Researcher: This site on a PaaI family thioesterase is largely hydrophobic, with exposed aliphatic and aromatic side chains and a few charges among them. How does a 68-residue minibinder cover such a surface and still accommodate its polar groups?

The target sequence is: MPPIDTDQPRTRSIINAFIQQSIPAVPRLGIEVVELREGRAVSALPLEGNANHFGAMYAGSLFCAGELLAGVLVAPSFDFAAYYPTVKHLAIDYLRPARTDVLATAELDTTTLERMRADVTAQGRASWQLDVEITDTSGEIVATMSGECQVRSWT

The starting binder is: MTEEEIDRLIRIVLFLIAFAEDFPSPSEEQRKKLIKQVYDFFKKEGGEKAGEKAKKLLEEKFKKADKR

Predicted starting complex, target first:
């Protein structure tokens, strides 16, 4: 399939509208996808509405911002007519308090995407590792996530 | 947007819906509602042709899911 620039504001707005419609918790937490292209996805989570009594980000909100990227990251690279995503395992490490808005960032390199495409063609599924960095506005890493994910054939 | 870009966007959106909805488990009533939402949205973005394409893709996958 030909590539589309999912970073264009109109395209991003459409993608966010459907995520928010499909997962009502996403808009309640204020999570938005702010960057999406082949091999890279970024979600944003605001501190407002997600802070605990001490002004630090709620740990569950951090997990939600990162977990969303398990499907979002691979969506530009795989066709719904043939495949769908799943998450088998996902873990988060909380490294320091988040006291600002945060970004969750995930990437897959071209080599991994090529291997995944070969795997879905050969075996009807591809396993892949999700790695997420969650950073505050100073650029400090406040949490990291790791997960086991798959793209699977409908048949 | 070009027709090709709209087609690509339809497929990305449906992939994300499958991730979010634990596809293919929705009830018949939920499926009908989702199909209408997808149709209306893409008709607005790319005209009747885009709406019908998105609807057909989603209906086809629900039918496949029912036969498993």
């Amino acid at each position: 399939m030909p590539p589309i620039d999912t970073d264009q504001p109109r395209t991003r707005s459409i993608i966010n509208a459907f995520i928010q419609q499909s997962i009502p918790a996403v808009p309640r937490l204020g999570i938005e996808v702010v960057e999406l292209r082949e091999g890279r996805a970024v979600s944003a989570l605001p501190l407002e509405g997600n802070a605990n009594h001490f002004g630090a980000m709620y740990a569950g909100s951090l997990f939600c911002a990162g977990e969303l990227l398990a499907g979002v990251l691979v969506a530009p690279s795989f066709d719904f007519a043939a495949y769908y995503p799943t998450v088998k395992h996902l873990a988060i490490d909380y490294l320091r308090p988040a006291r600002t808005d945060v970004l969750a960032t995930a990437e897959l390199d071209t080599t991994t995407l090529e291997r995944m495409r070969a795997d879905v063609t050969a075996q009807g599924r591809a396993s892949w590792q999700l790695d997420v960095e969650i950073t505050d506005t100073s650029g400090e890493i406040v949490a990291t996530m790791s997960g086991e994910c798959q793209v699977r054939s409908w048949t | 947007m070009t027709e090709e870009e709209i087609d690509r966007l339809i497929r990305i959106v449906l992939f994300l819906i499958a991730f979010a909805e634990d596809f293919p488990s929705p009830s018949e009533e939920q499926r009908k509602k989702l199909i209408k939402q997808v149709y209306d949205f893409f008709k607005k973005e790319g005209g009747e042709k885009a709406g019908e394409k998105a609807k057909k893709l989603l209906e086809e996958k629900f039918k496949k899911a029912d036969k498993r």

Modeller: The structures and binding effects here are computed, and would need confirming by experiment. Each step is compared with the parent sequence, meaning the best design so far.

Researcher: The binder's Arg68, in the terminal loop, grazes target Trp154. Which binds more strongly, Arg68→His or the parent sequence?

Modeller: They are predicted to be equivalent, so Arg68 stays. Histidine makes no steady contact, and the original touch was probably too light to matter.

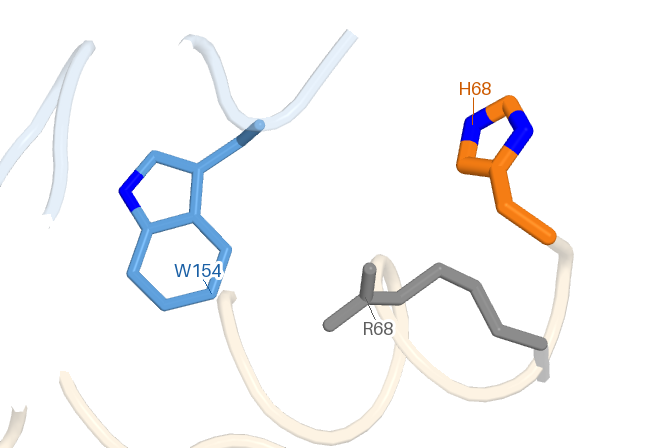
Arg68→His near Trp154, with the old side chain gray, the new one orange and target residues blue. These views use one predicted model apiece and draw its polar contacts as dashes; only those that persist from model to model count as bonds in the text.

Researcher: Binder Phe15, in the first helix, nestles among target Val74, Ala75, Phe78, Phe80, Tyr83, Tyr84, Pro85 and Val151. What's the likely effect of Phe15→Glu?

Modeller: Likely a loss in binding, so it is dropped. No reliable bound arrangement emerges. Presumably this greasy pocket cannot compensate for stripping water from a carboxylate.

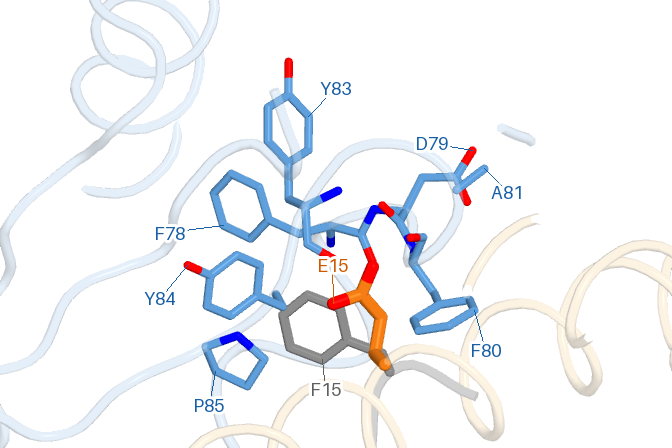
Phe15→Glu laid onto the earlier pose, with target Phe78, Phe80, Tyr83 and Pro85.

Researcher: Glu5, early in that helix, rests on target Ile4. Does Glu5→Val affect binding?

Modeller: It isn't predicted to, and Glu5 remains. Valine only brushes Ile4, so it probably buries little extra surface.

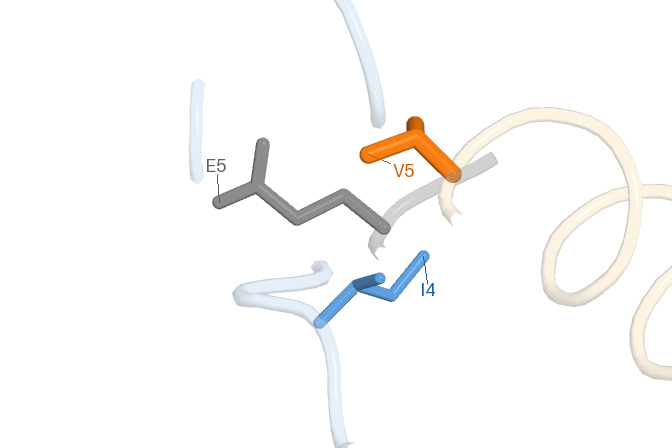
Glu5→Val beside target Ile4.

Researcher: Back to binder Phe15 in its aromatic pocket. What does Phe15→His do to complex formation?

Modeller: It is predicted to be disfavoured, again without a dependable pose, so Phe15 stays. Histidine keeps a ring but is smaller and more polar. Both substitutions suggest that the pocket needs nonpolar bulk.

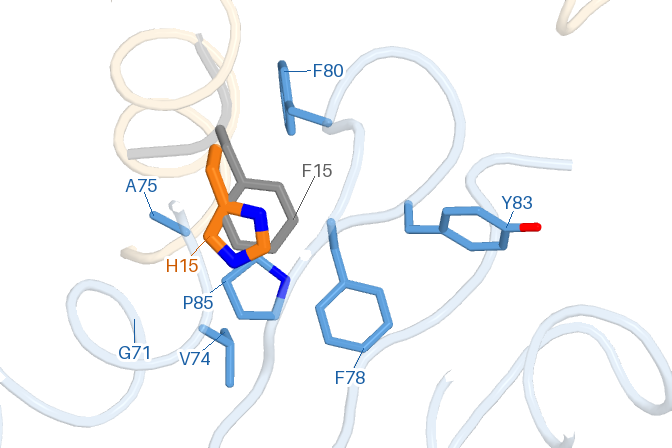
Phe15→His among target Val74, Ala75, Phe78, Phe80, Tyr83 and Pro85.

Researcher: Its neighbour Leu16 lies against target Ile19, Val72 and Ala75. How does Leu16→Ile rank against the parent sequence?

Modeller: The variant is predicted to bind far more strongly and becomes the parent sequence. Isoleucine touches the same residues, so its partners alone don't explain the gain. Branching nearer the backbone may seat the helix better: binder Val13 now reaches target Ile15, binder Phe19 reaches Glu67, and binder Phe42 reaches Phe18, although contacts with target Met1 and Trp154 are lost.

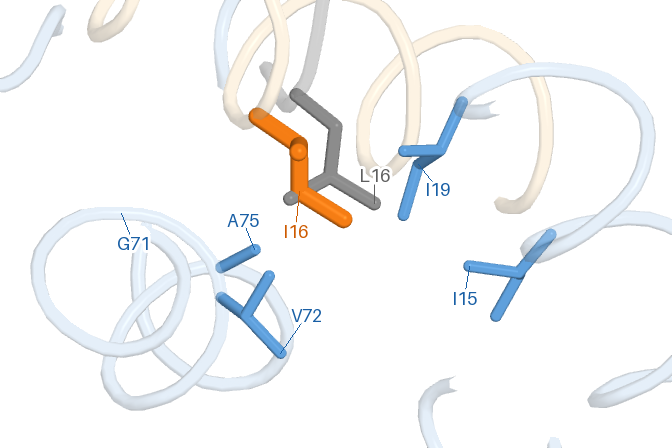
Leu16→Ile with target Ile19, Val72 and Ala75.

Researcher: Lys61, in the binder's third helix, lies against target Phe80, Ala81 and Trp154, and hydrogen-bonds to the Ala81 backbone. What would you expect from Lys61→Tyr?

Modeller: Likely weaker binding, so it isn't kept. Tyrosine still meets Phe80 and Trp154 but loses Ala81, whose backbone bonds to binder Lys64 instead. The rigid ring may be too bulky here.

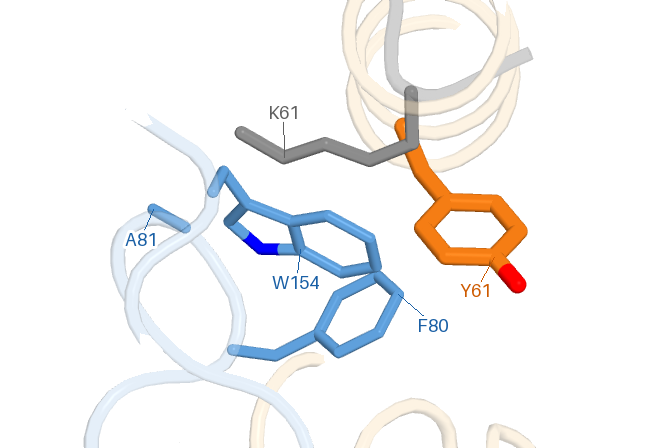
Lys61→Tyr with target Phe80, Ala81 and Trp154.

Researcher: The binder's Glu4, in the first helix, has no steady target contact in this parent sequence. Tell me whether Glu4→Ile matters.

Modeller: Predicted binding is unchanged, and Glu4 stays. Isoleucine finds no lasting partner either, so its hydrophobicity seems to go unused.

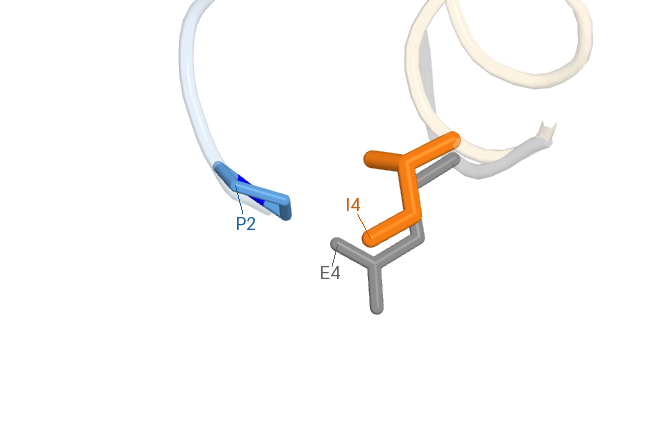
Glu4→Ile near target Pro2.

Researcher: Arg8, a turn further on, leans on target Ile4 and hydrogen-bonds to the backbone of target Pro76. Predict the outcome of Arg8→Phe.

Modeller: Complex formation is predicted to be disfavoured, so Arg8 is retained. The ring covers target Pro2, Pro3 and Ile4 but cannot donate a hydrogen bond. Packing on that terminal loop apparently doesn't replace the link to Pro76.

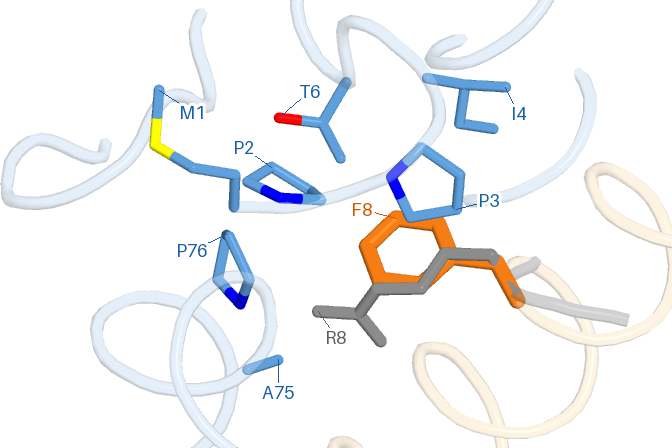
Arg8→Phe with target Pro2, Pro3, Ile4 and Pro76.

Researcher: Binder Lys61 again, with its contacts to target Phe80, Ala81 and Trp154. Which is stronger, Lys61→Val or the parent sequence?

Modeller: The variant is predicted to be stronger and is carried forward. Like tyrosine, valine keeps Phe80 and Trp154 while binder Lys64 takes over the Ala81 hydrogen bond, so that exchange cannot explain the difference. Its small size may let the helix settle closer: Lys64 also reaches target Thr155 and binder Ala65 meets Trp154, though binder Phe19 loses target Gly71.

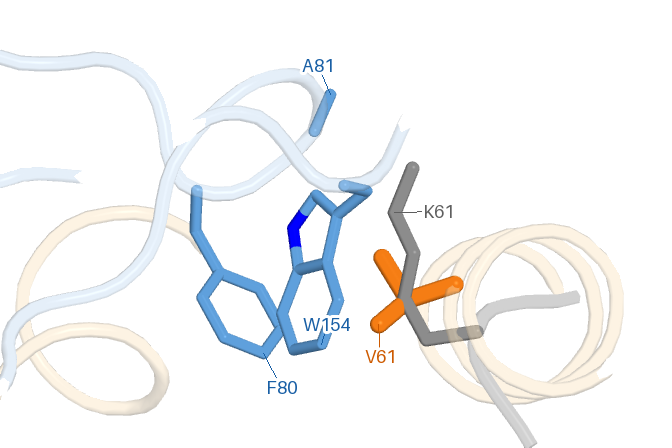
Lys61→Val with target Phe80, Ala81 and Trp154.

Researcher: Binder Val13, in the first helix, touches target Ile15 and Phe18, while Gly46, in the second, has no steady contact. What's the likely effect of Val13→Leu with Gly46→Phe?

Modeller: Likely a gain in binding, and both enter the parent sequence. Leu13 keeps valine's partners, while Phe46 covers target Ile14, which binder Leu9 and Glu45 no longer pack against. Binder Met1 and Leu9 pick up target Ile4. Fuller coverage of the target's hydrophobic helix is a plausible reason, but neither substitution can be credited alone.

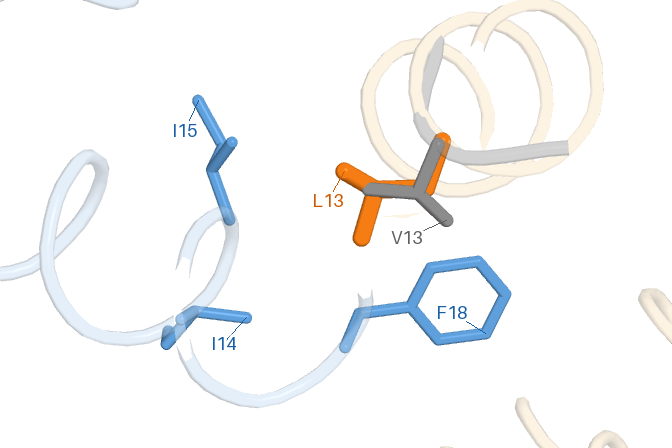
Val13→Leu with target Ile14, Ile15 and Phe18.

Researcher: Binder Ile17, in the first helix, contacts target Phe18 and Ser22, and Glu45, in the second, skims target Arg10 and Ile14. Does Ile17→Leu with Glu45→Gln change binding?

Modeller: Not in the prediction, so neither is kept. Leu17 holds Phe18 but loses Ser22, and Gln45 rests on Ile14. Binder Phe23 and Pro24 gain target Trp154 while binder Arg68 loses Tyr84, so the changes may offset each other.

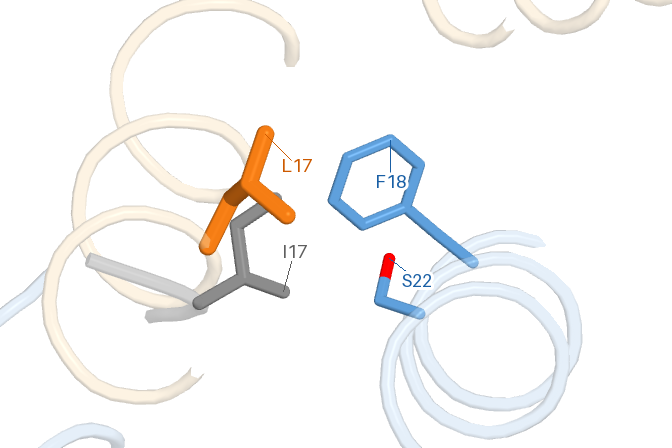
Ile17→Leu with target Phe18 and Ser22.

Researcher: Pro24, in the loop after the binder's first helix, makes no lasting contact in the parent sequence. How would Pro24→Leu affect complex formation?

Modeller: It is predicted to be unaffected, and proline stays. Leucine reaches target Tyr84 and Trp154, but a floppier loop might cancel that benefit.

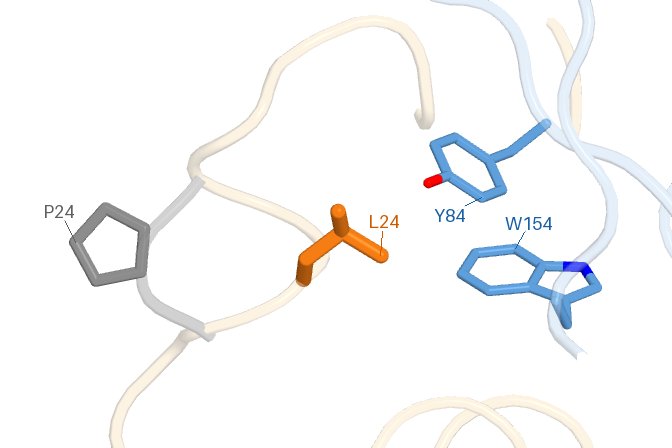
Pro24→Leu, with the old binder laid onto the new pose, near target Tyr84 and Trp154.

Researcher: The backbone of Gln37, in the binder's second helix, hydrogen-bonds to target Gln21. Rank Gln37→Arg against the parent sequence.

Modeller: They look equivalent in predicted binding, so Gln37 remains. The bond survives, probably because it doesn't depend on the side chain. Binder Val61 also picks up target Ala81, to no evident benefit.

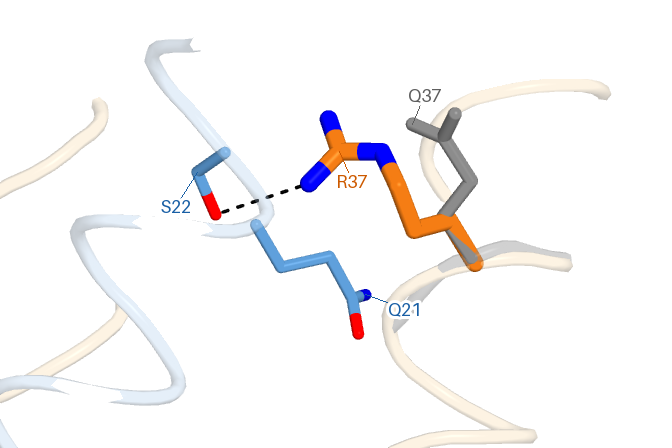
Gln37→Arg with target Gln21 and Ser22.

Researcher: Binder Ala20, in the first helix, has no steady contact. What about Ala20→Ser together with Gln37→Arg, at the residue bonded to target Gln21?

Modeller: Likely no real change, and the pair is set aside. Ser20 finds no partner and Arg37 only grazes Gln21, which suggests that the hydrogen bond contributes little.

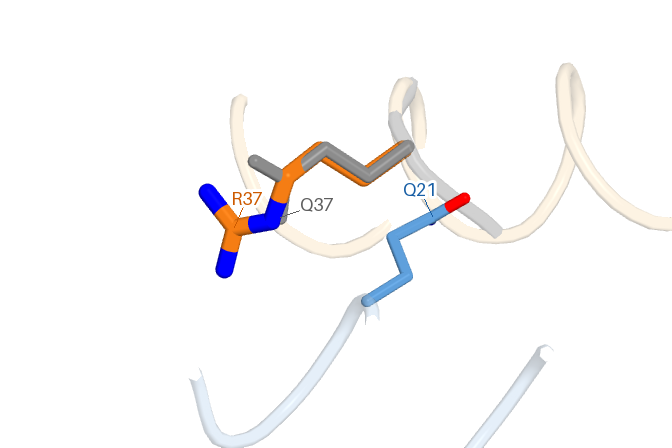
Gln37→Arg, made alongside Ala20→Ser, near target Gln21.

Researcher: Ala65, in the binder's third helix, sits against target Trp154. Tell me whether Ala65→Ile affects binding.

Modeller: It isn't expected to, so alanine stays. Isoleucine keeps the same partner, and small gains and losses elsewhere may balance. Extra bulk seems unnecessary here.

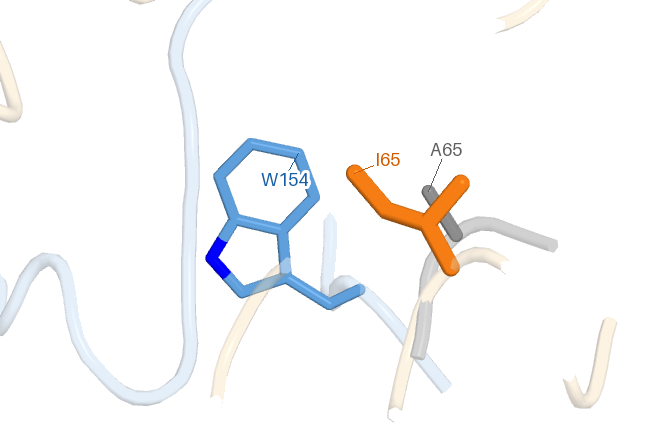
Ala65→Ile against target Trp154.

Researcher: Binder Leu14, in the middle of the first helix, contacts target Phe80. Predict the outcome of Leu14→Pro.

Modeller: Complex formation is predicted to be disfavoured, and Leu14 is kept. Proline still touches Phe80, but it lacks the backbone NH and probably distorts the helix. Binder Phe42 loses target Phe18, and a new backbone hydrogen bond between binder Arg11 and Phe80 doesn't compensate.

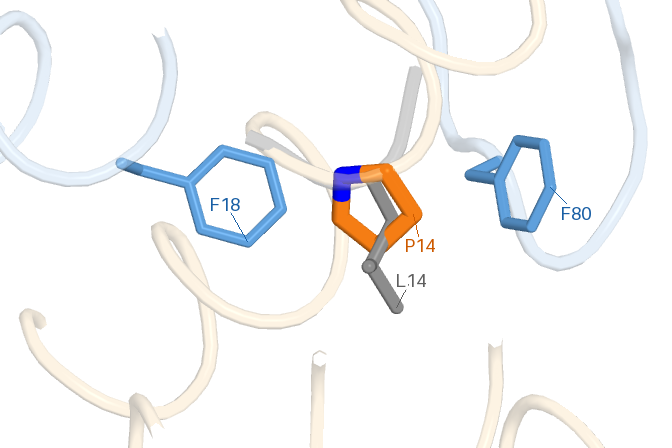
Leu14→Pro with target Phe18 and Phe80.

Researcher: How does Ala20→Ser alone compare with the parent sequence, where that binder alanine has no steady partner?

Modeller: They are predicted to bind equally well, so Ala20 stays. Serine also makes no lasting contact, and its hydroxyl presumably adds nothing.

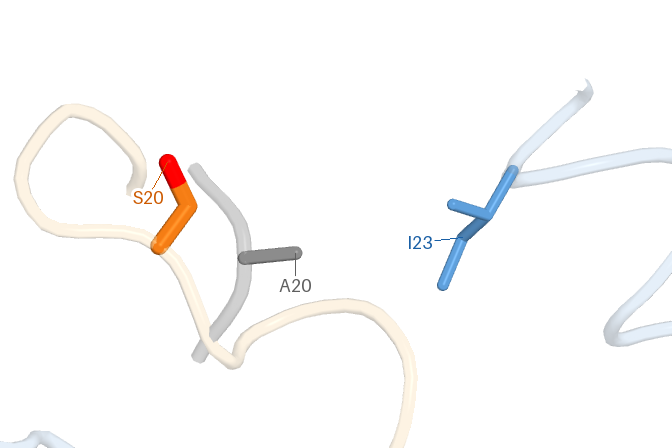
Ala20→Ser near target Ile23.

Researcher: Which design comes out best, and what does this target want?

Modeller: The best carries Val13→Leu, Leu16→Ile, Gly46→Phe and Lys61→Val. It is predicted to bind far more strongly than the starting binder, with a confidently modelled interface.

Its sequence is: MTEEEIDRLIRILLFIIAFAEDFPSPSEEQRKKLIKQVYDFFKKEFGEKAGEKAKKLLEEVFKKADKR

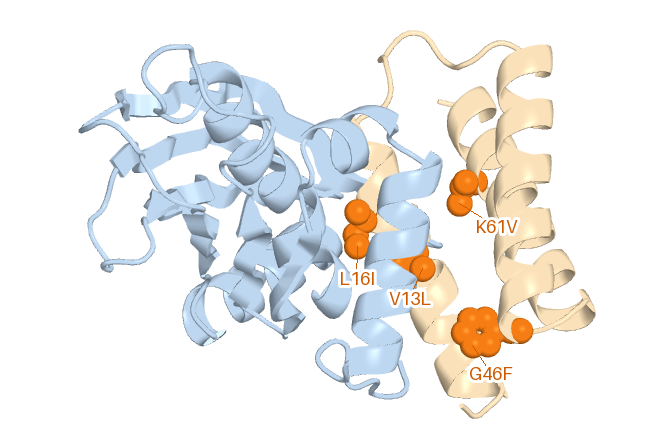
The final complex, with the target pale blue, the binder pale orange and the side chains that differ from the start as orange spheres.

Modeller: The predictions favour a closely fitted hydrophobic face on the binder's first helix: phenylalanine at 15 in the pocket around target Phe78, Phe80 and Tyr83, and isoleucine at 16 against target Ile19, Val72 and Ala75. They also favour binder Leu13 and Phe46, as a pair, over target Ile14, Ile15 and Phe18, and a compact nonpolar residue at 61 against target Phe80 and Trp154.

Among the binder's polar contacts, they support keeping Arg8 bonded to the target's Pro76 backbone. Its Arg11 salt bridge to target Asp79 persists but is untested. They argue against polar or charged residues at binder position 15, aromatic rings at 8 or 61, and proline at 14. Adding hydrophobic bulk at the margins, at 4, 5, 24 or 65, brings no predicted gain.